The target is a transcriptional repressor from Bacillota; the sequence may be one domain of it.

Target sequence: MKSNSSRTLLEKAGLKYSRQREALLDILKEQSTPITIEQLDDITKQNKLSINLSTIYRILDAFLKHDMIEKAFNVPSQSYVIELKHSHHRHFLICLDCQKMIPINHCPMHDIIDQIEKEQDFHVSAHQLEIHGYCSDCIKNH

Starting binder, a minibinder of 80 residues: GRDTVTVRVRREPGKLTVEVTYIYEGPPSLRSRSGRPPSVRQRMELTYRASDADVARVAARIARHPARFARRLFRRMARR

Structure prediction before any mutation:
Amino acid sequence: MKSNSSRTLLEKAGLKYSRQREALLDILKEQSTPITIEQLDDITKQNKLSINLSTIYRILDAFLKHDMIEKAFNVPSQSYVIELKHSHHRHFLICLDCQKMIPINHCPMHDIIDQIEKEQDFHVSAHQLEIHGYCSDCIKNH
Amino acid sequence: GRDTVTVRVRREPGKLTVEVTYIYEGPPSLRSRSGRPPSVRQRMELTYRASDADVARVAARIARHPARFARRLFRRMARR
């Protein structure tokens, strides 16, 4: 149920620990949708964290450079939104006939990655899973 | 079906990087109109940080049986 700790995320990304980096990651982990930098700043103030806006930008830049977060422009709000780049990617089965993308709710690679890192001296720095097959509608043709 | 395993090893002072790719392609009878078979592609990049001597030892062990190393990693996924 719980994701890796923020300290572990920093370590895996090759970033030095800081209390402010941990605090921002903790906030980002709790968001169900991408948020703006303004929303992140507001949350730090609500949580009574002493992190000024320039520090937030500097920390987020480090997270971007180390591939920990994604940044996209949100047209409705006319602002950039950010979200954690999750250790498990959202994986899809792609139908070879109709090209429908069917989400896979549980990534089987995450359990194995955790086991490798726990039981062996290796760290898993990247992983990909691509599945091409037939959706329930198209399988009837095969 | 047919599977293919690829192992790439890169050695640096104090660091070993191993890229493992596993590709399964389903039988020809299941190919789509474009000729592509069903497939599963899995890729992992592993890093190991240790002394130069330990890096060399682990690299040599993987190089002796690279497909065995890779299939062991991915066999656990396939059993699920």
């Amino acid at each position: 149920m719980k994701s890796n700790s923020s300290r572990t995320l920093l370590e895996k990304a090759g970033l030095k620990y800081s209390r402010q980096r941990e605090a921002l990651l903790d906030i980002l982990k709790e968001q169900s949708t991408p948020i703006t930098i303004e929303q992140l700043d507001d949350i730090t103030k609500q949580n009574k964290l002493s992190i000024n806006l320039s520090t937030i930008y500097r920390i987020l830049d480090a997270f971007l450079k180390h591939d920990m977060i994604e940044k996209a422009f949100n047209v409705p709000s006319q602002s950039y939104v950010i979200e954690l780049k999750h250790s498990h990617h959202r994986h899809f089965l792609i139908c070879l006939d109709c090209q429908k993308m069917i989400p896979i709710n549980h990534c089987p690679m995450h359990d194995i990655i955790d086991q490798i890192e726990k039981e062996q001296d290796f760290h898993v720095s990247a992983h990909q899973l691509e599945i091409h097959g037939y959706c329930s509608d198209c399988i009837k043709n095969h | 079906g047919r599977d293919t395993v690829t192992v790439r090893v890169r050695r640096e002072p104090g660091k070993l990087t191993v890229e493992v790719t596993y590709i399964y392609e389903g039988p020809p009878s299941l190919r789509s109109r474009s000729g592509r078979p069903p497939s599963v592609r899995q890729r992992m990049e592993l890093t190991y940080r240790a002394s130069d001597a330990d890096v060399a030892r682990v690299a040599a062990r993987i190089a002796r049986h690279p497909a065995r190393f890779a299939r062991r990693l991915f066999r656990r996924m396939a059993r699920r």

Every structure described here is a computer model, and every effect on binding is a prediction scored from those models, not a laboratory measurement.

## Step 1: R57K + P66L

What happens when two residues of the binder's helix 1 change together, R57 to lysine and P66 to leucine?

Result: The pair is predicted to boost binding, and both mutations join the incumbent. Neither original residue has a steady contact with the target. K57 still has none, but L66 now rests against the target's M109. A plausible reason is that leucine offers M109 a greasy partner. The two mutations are tested only together, so neither can claim the credit alone.

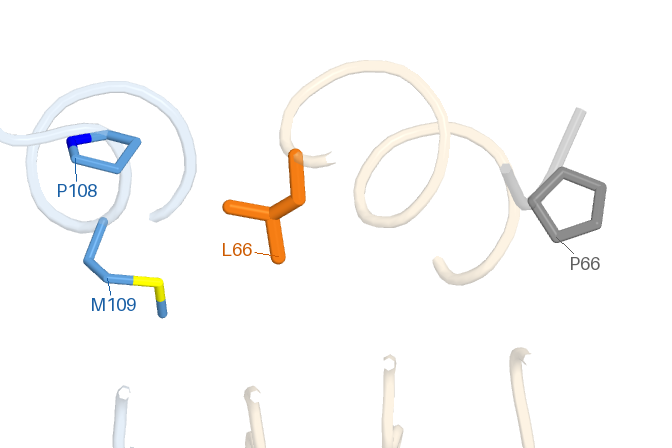
Close-up of P66L, with the old side chain in gray, the new one in orange and the target's P108 and M109 in blue. The close-ups each come from a single predicted structure, whose polar contacts are dashed; some don't hold up in repeat predictions, and the text doesn't count them.

## Step 2: I23T

I23 sits on strand 2 of the binder. What does swapping this greasy residue for threonine do?

Result: Binding is predicted to improve, so I23T is carried forward. The contacts don't explain why: neither I23 nor T23 has a steady contact with the target. The differences lie elsewhere, in the binder's loop, where S29 gains a backbone H-bond to the target's H142 and S32 an H-bond to D97. One possibility is that threonine, being more polar, simply suits a position away from the target better.

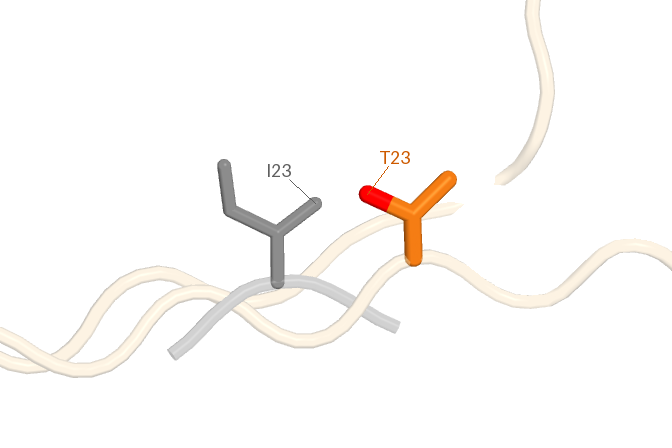
Close-up of I23T, where no target residue is near enough to be drawn.

## Step 3: E45T

E45 lies in the middle of strand 3. Can the shorter, uncharged threonine take its place?

Result: This mutation is predicted to diminish binding by a large margin, and the incumbent stays as it was. T45 keeps the backbone H-bonds to the target's S125 and A126, but the side chain's contact with A126 is gone. Some loop contacts with H142 and Y134 vanish too. The loss of glutamate's negative charge may matter, although the contacts show no charged partner for it.

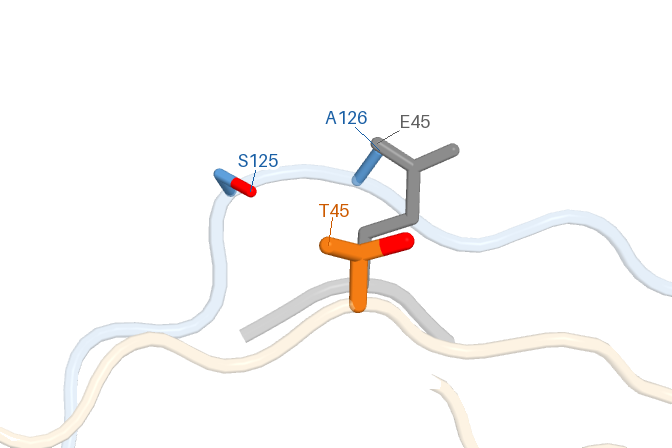
Close-up of E45T, with the target's S125 and A126 drawn.

## Step 4: R80A

R80 is the last residue of the binder. Does cutting its long side chain back to alanine matter?

Result: Hardly at all; predicted binding is about the same, and the incumbent keeps R80. The arginine only brushes the target's S136, I139 and K140, and A80 has no steady contact. A long, flexible side chain with so loose a hold probably adds little.

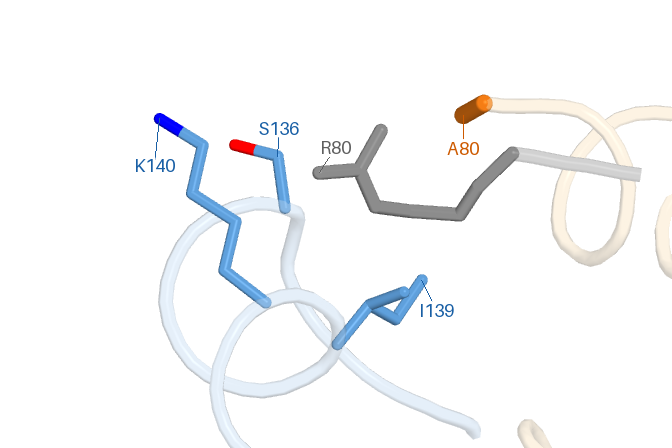
Close-up of R80A, with the target's S136, I139 and K140 drawn.

## Step 5: V55A

V55 is near the start of helix 1. What if it shrinks to alanine?

Result: The smaller residue is predicted to diminish binding, so V55 remains in the incumbent. Valine makes a light contact with the target's F122, and alanine makes none. Less greasy surface beside that aromatic ring is a reasonable explanation. The loop around S29 to S32 also trades some contacts for others, which leaves the cause less certain.

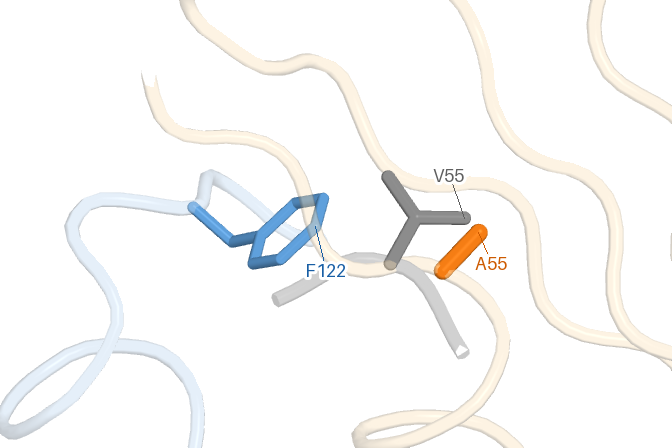
Close-up of V55A, with the target's F122 drawn.

## Step 6: S51K

S51 is in the loop leading to helix 1. Would a long, positively charged lysine help there?

Result: No, it is predicted to diminish binding, and the incumbent is unchanged. Neither serine nor lysine has a steady contact with the target, so nothing at this position accounts for the drop. The distant S29 to S32 loop shifts much as it does with V55A, losing its H-bonds to H142 and D97 while gaining others to Y134. Whether that shift is to blame is unclear.

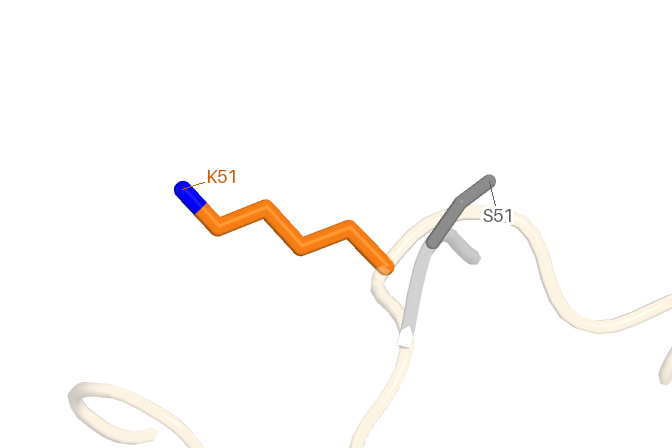
Close-up of S51K, where no target residue is near enough to be drawn.

## Step 7: V40I

V40 is on strand 3. Does the slightly larger isoleucine make better use of the position?

Result: Predicted binding stays level, and V40 is kept. Valine sits against the target's I131; isoleucine keeps that contact and adds L129. The gain in greasy surface is small, and it comes with mixed changes in the loop, including the loss of the contact between the binder's P38 and the target's Y134. These may cancel out.

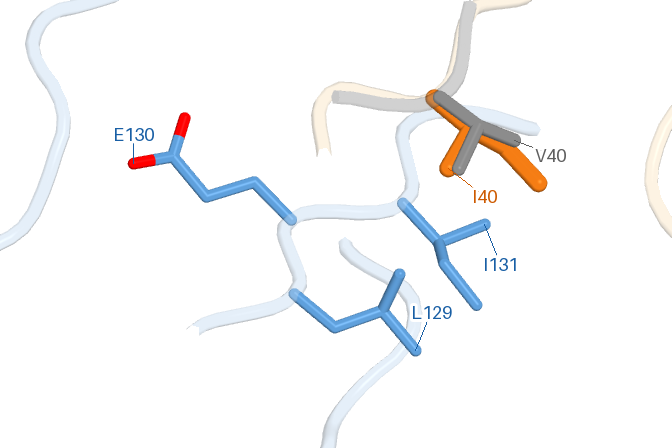
Close-up of V40I, with the target's L129, E130 and I131 drawn.

## Step 8: R36K + S39Q

R36 is in the loop before strand 3, and S39 is at that strand's start. What do lysine and glutamine do in their places?

Result: Together they leave predicted binding about where it was, and neither is adopted. K36 loses the arginine's contact with the target's L96 but keeps the backbone H-bond to Y134. Q39 keeps the backbone pairing with H132. Since those H-bonds come from the backbone, a change of side chain can plausibly leave them intact.

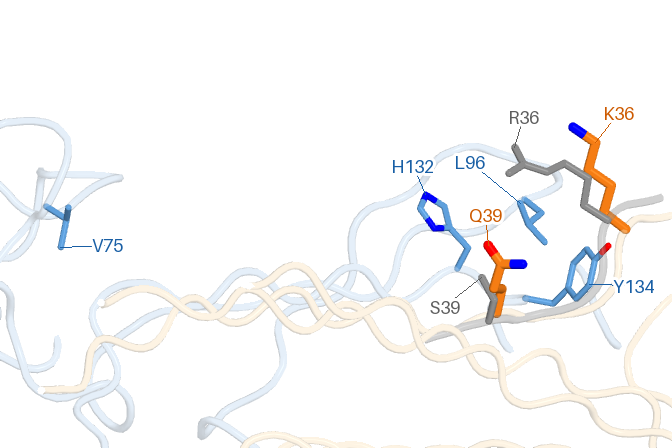
Close-up of R36K and S39Q, with the target's V75, L96, H132 and Y134 drawn.

## Step 9: E45V

Back to position 45 on strand 3: does valine, greasy and branched, do better than the incumbent's glutamate?

Result: It does not. The mutation is predicted to diminish binding, though less severely than E45T, and E45 stays. Here the contacts at the position all survive: V45 still pairs with the target's S125 and A126 through its backbone and still touches A126. Lost contact therefore cannot be the whole story. What valine and threonine share is the missing negative charge, which remains only a possible cause.

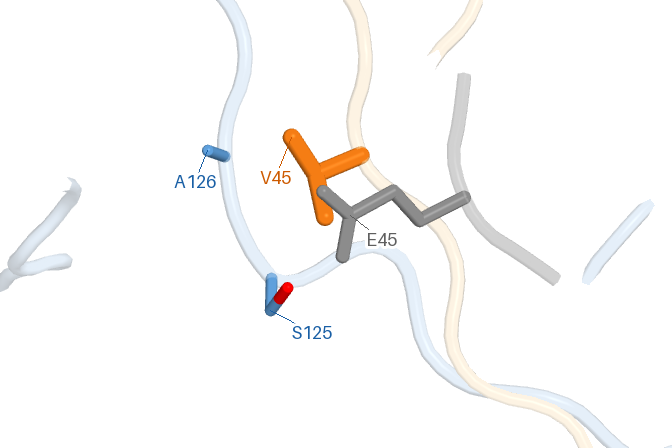
Close-up of E45V, with the target's S125 and A126 drawn.

## Step 10: R31F

R31 is in the loop between strands 2 and 3. Could an aromatic phenylalanine serve better?

Result: The predicted effect is neutral, so the incumbent retains R31. Arginine has only a glancing contact with the target's Y134, whereas F31 rests firmly against it, as two aromatic rings often do. Against that, the binder's L30 lets go of Y134 and its F74 lets go of I131. The gain may simply be offset.

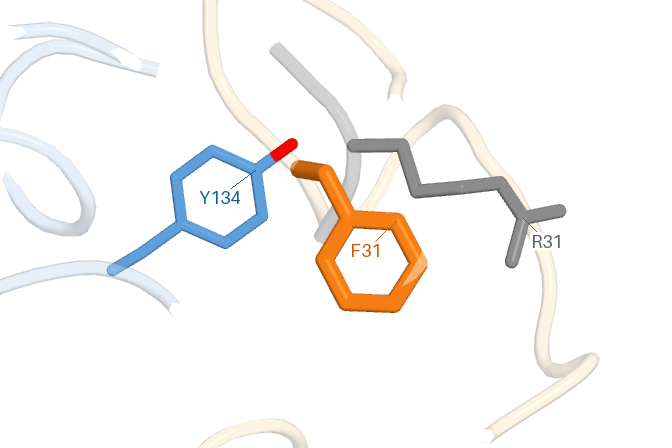
Close-up of R31F, with the target's Y134 drawn.

## Step 11: S32Y + S34W

Two small serines in the same loop become large aromatics, tyrosine and tryptophan. Does the added bulk pay?

Result: Predicted binding barely moves, and both serines stay. S32 gives up H-bonds to the target's D97 and H142, and Y32 finds no steady contact. S34 gives up an H-bond to Y134, while W34 lies against Y134 and H142. New aromatic contact seems to replace lost polar contact, but the pair cannot be separated.

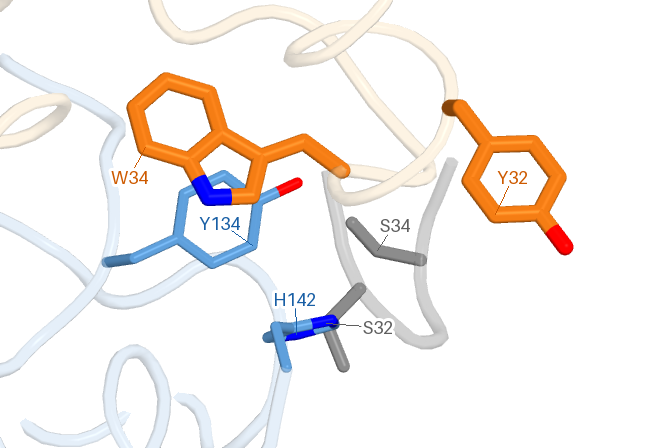
Close-up of S34W and S32Y, with the target's Y134 and H142 drawn.

## Step 12: Q42E

Q42 is on strand 3. What changes when its neutral side chain becomes the similarly sized but negatively charged glutamate?

Result: The mutation is predicted to boost binding, and E42 enters the incumbent. Glutamine touches the target's M109 and L129 and H-bonds to H127 and to the backbone of Q128. Glutamate keeps M109 and the H127 H-bond, adds closer contact with H127, and drops the rest. A negative charge beside histidine, which can carry a positive one, may outweigh the lost contacts.

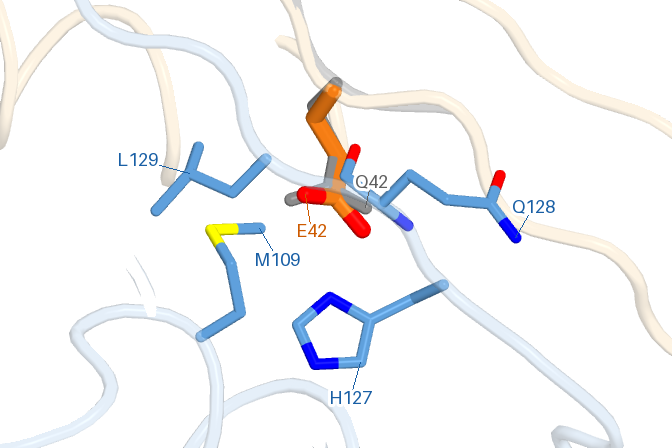
Close-up of Q42E, with the target's M109, H127, Q128 and L129 drawn.

## Step 13: R61L

R61 is in helix 1. Can a greasy leucine replace this charged residue?

Result: The swap is predicted to make little difference, and R61 stays. Arginine touches the target's I112, H-bonds to Q115 and Q120, and forms a salt bridge with E119. Leucine loses all the polar links but keeps I112 and touches Q120. Greasy contact may make up for the lost charge pairing.

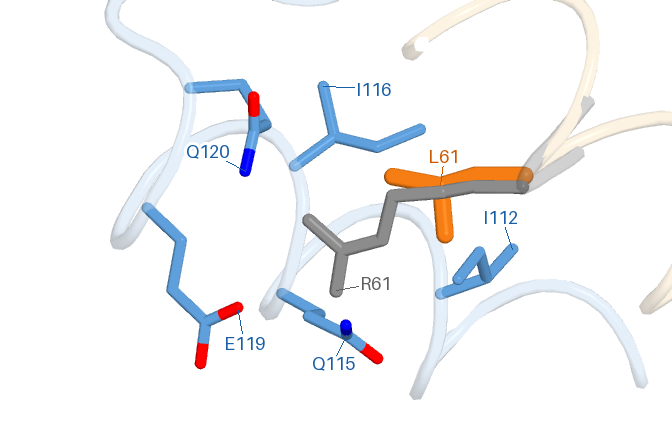
Close-up of R61L, with the target's I112, Q115, I116, E119 and Q120 drawn.

## Step 14: D54N

D54 is in the loop just before helix 1. Does it matter if asparagine, nearly the same shape but uncharged, stands in?

Result: It does; binding is predicted to weaken, and the incumbent keeps D54. Aspartate only grazes the target's Q120 and F122, and asparagine has no steady contact. The missing charge is the main chemical difference, but such faint contacts do not really explain the drop.

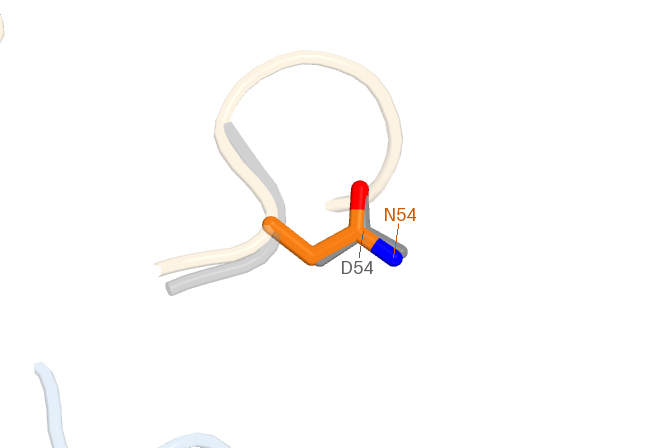
Close-up of D54N, where no target residue is near enough to be drawn.

## Step 15: L66Y

Position 66 in helix 1 now holds leucine. Would a larger tyrosine be an improvement?

Result: Far from it: a large loss of binding is predicted, and L66 stays. Both side chains touch the target's M109, so that contact alone does not secure a good result. Tyrosine is bulkier and carries a polar hydroxyl, which may suit this spot poorly. The binder's E42 also loses its own contact with M109.

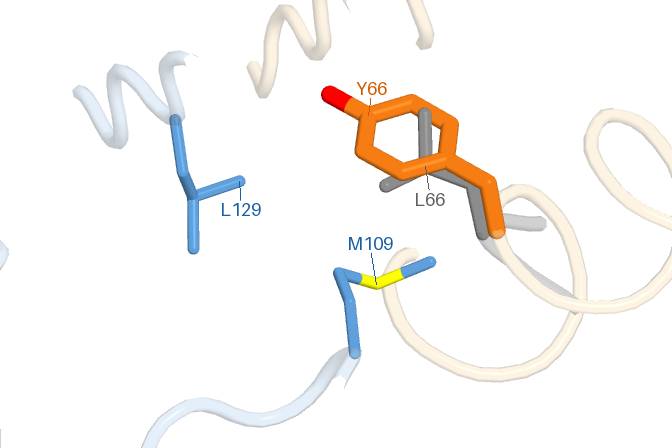
Close-up of L66Y, with the target's M109 and L129 drawn.

## Step 16: S32D

S32, in the loop, is tried again, this time as a negatively charged aspartate. How does it fare?

Result: S32D is predicted to diminish binding, and the incumbent keeps its serine. S32 holds the target's Y134 through both backbone and side chain; D32 keeps only the backbone H-bond. The target's own aspartate, D97, is in this neighborhood, so repulsion between like charges is a likely contributor.

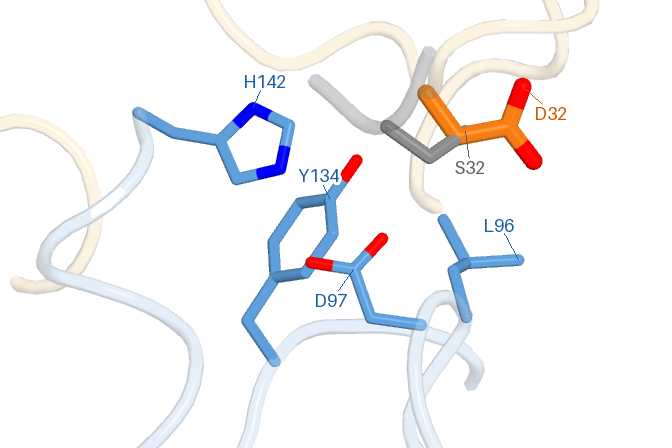
Close-up of S32D, with the target's L96, D97, Y134 and H142 drawn.

## Which design comes out best?

The overall best is the starting binder plus R57K, P66L, I23T and Q42E, and its predicted binding is far better than the start's.

Best design: GRDTVTVRVRREPGKLTVEVTYTYEGPPSLRSRSGRPPSVRERMELTYRASDADVAKVAARIARHLARFARRLFRRMARR

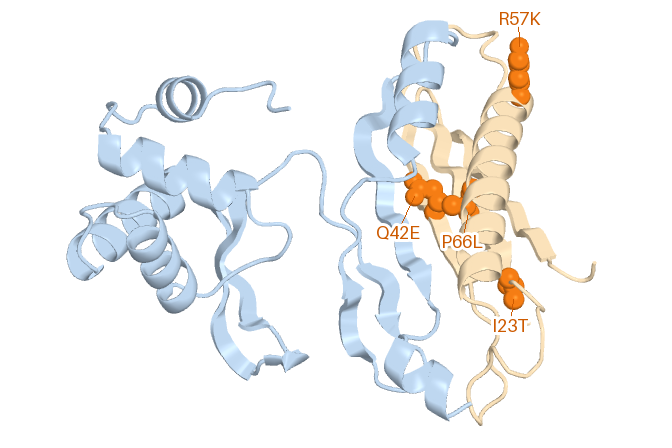
The whole complex, with the target in pale blue, the binder in pale orange and the side chains that differ from the start shown as orange spheres.

## What does this target want from a binder?

The predictions favor a strand that pairs, backbone to backbone, with the target's H123 to H132, as the binder's S39 to T47 does. Within it, position 45 favors glutamate over threonine or valine, for reasons the contacts leave open, and position 42 favors glutamate, beside H127. Valine and isoleucine serve about equally at position 40.

Helix 1 should offer greasy side chains to M109, I112, I116 and F122. Leucine at 66 looks good, though it arrived with R57K, and tyrosine there looks poor. Valine at 55 is better not trimmed. Position 61 accepts either arginine or leucine.

In the loop facing D97, Y134 and H142, position 32 favors serine over aspartate; aromatics at 31, or at 32 and 34 together, bring no predicted gain. Also best avoided are lysine at 51 and asparagine at 54. Positions such as 23 and 51 are a reminder that a residue without steady target contact can still shift the prediction.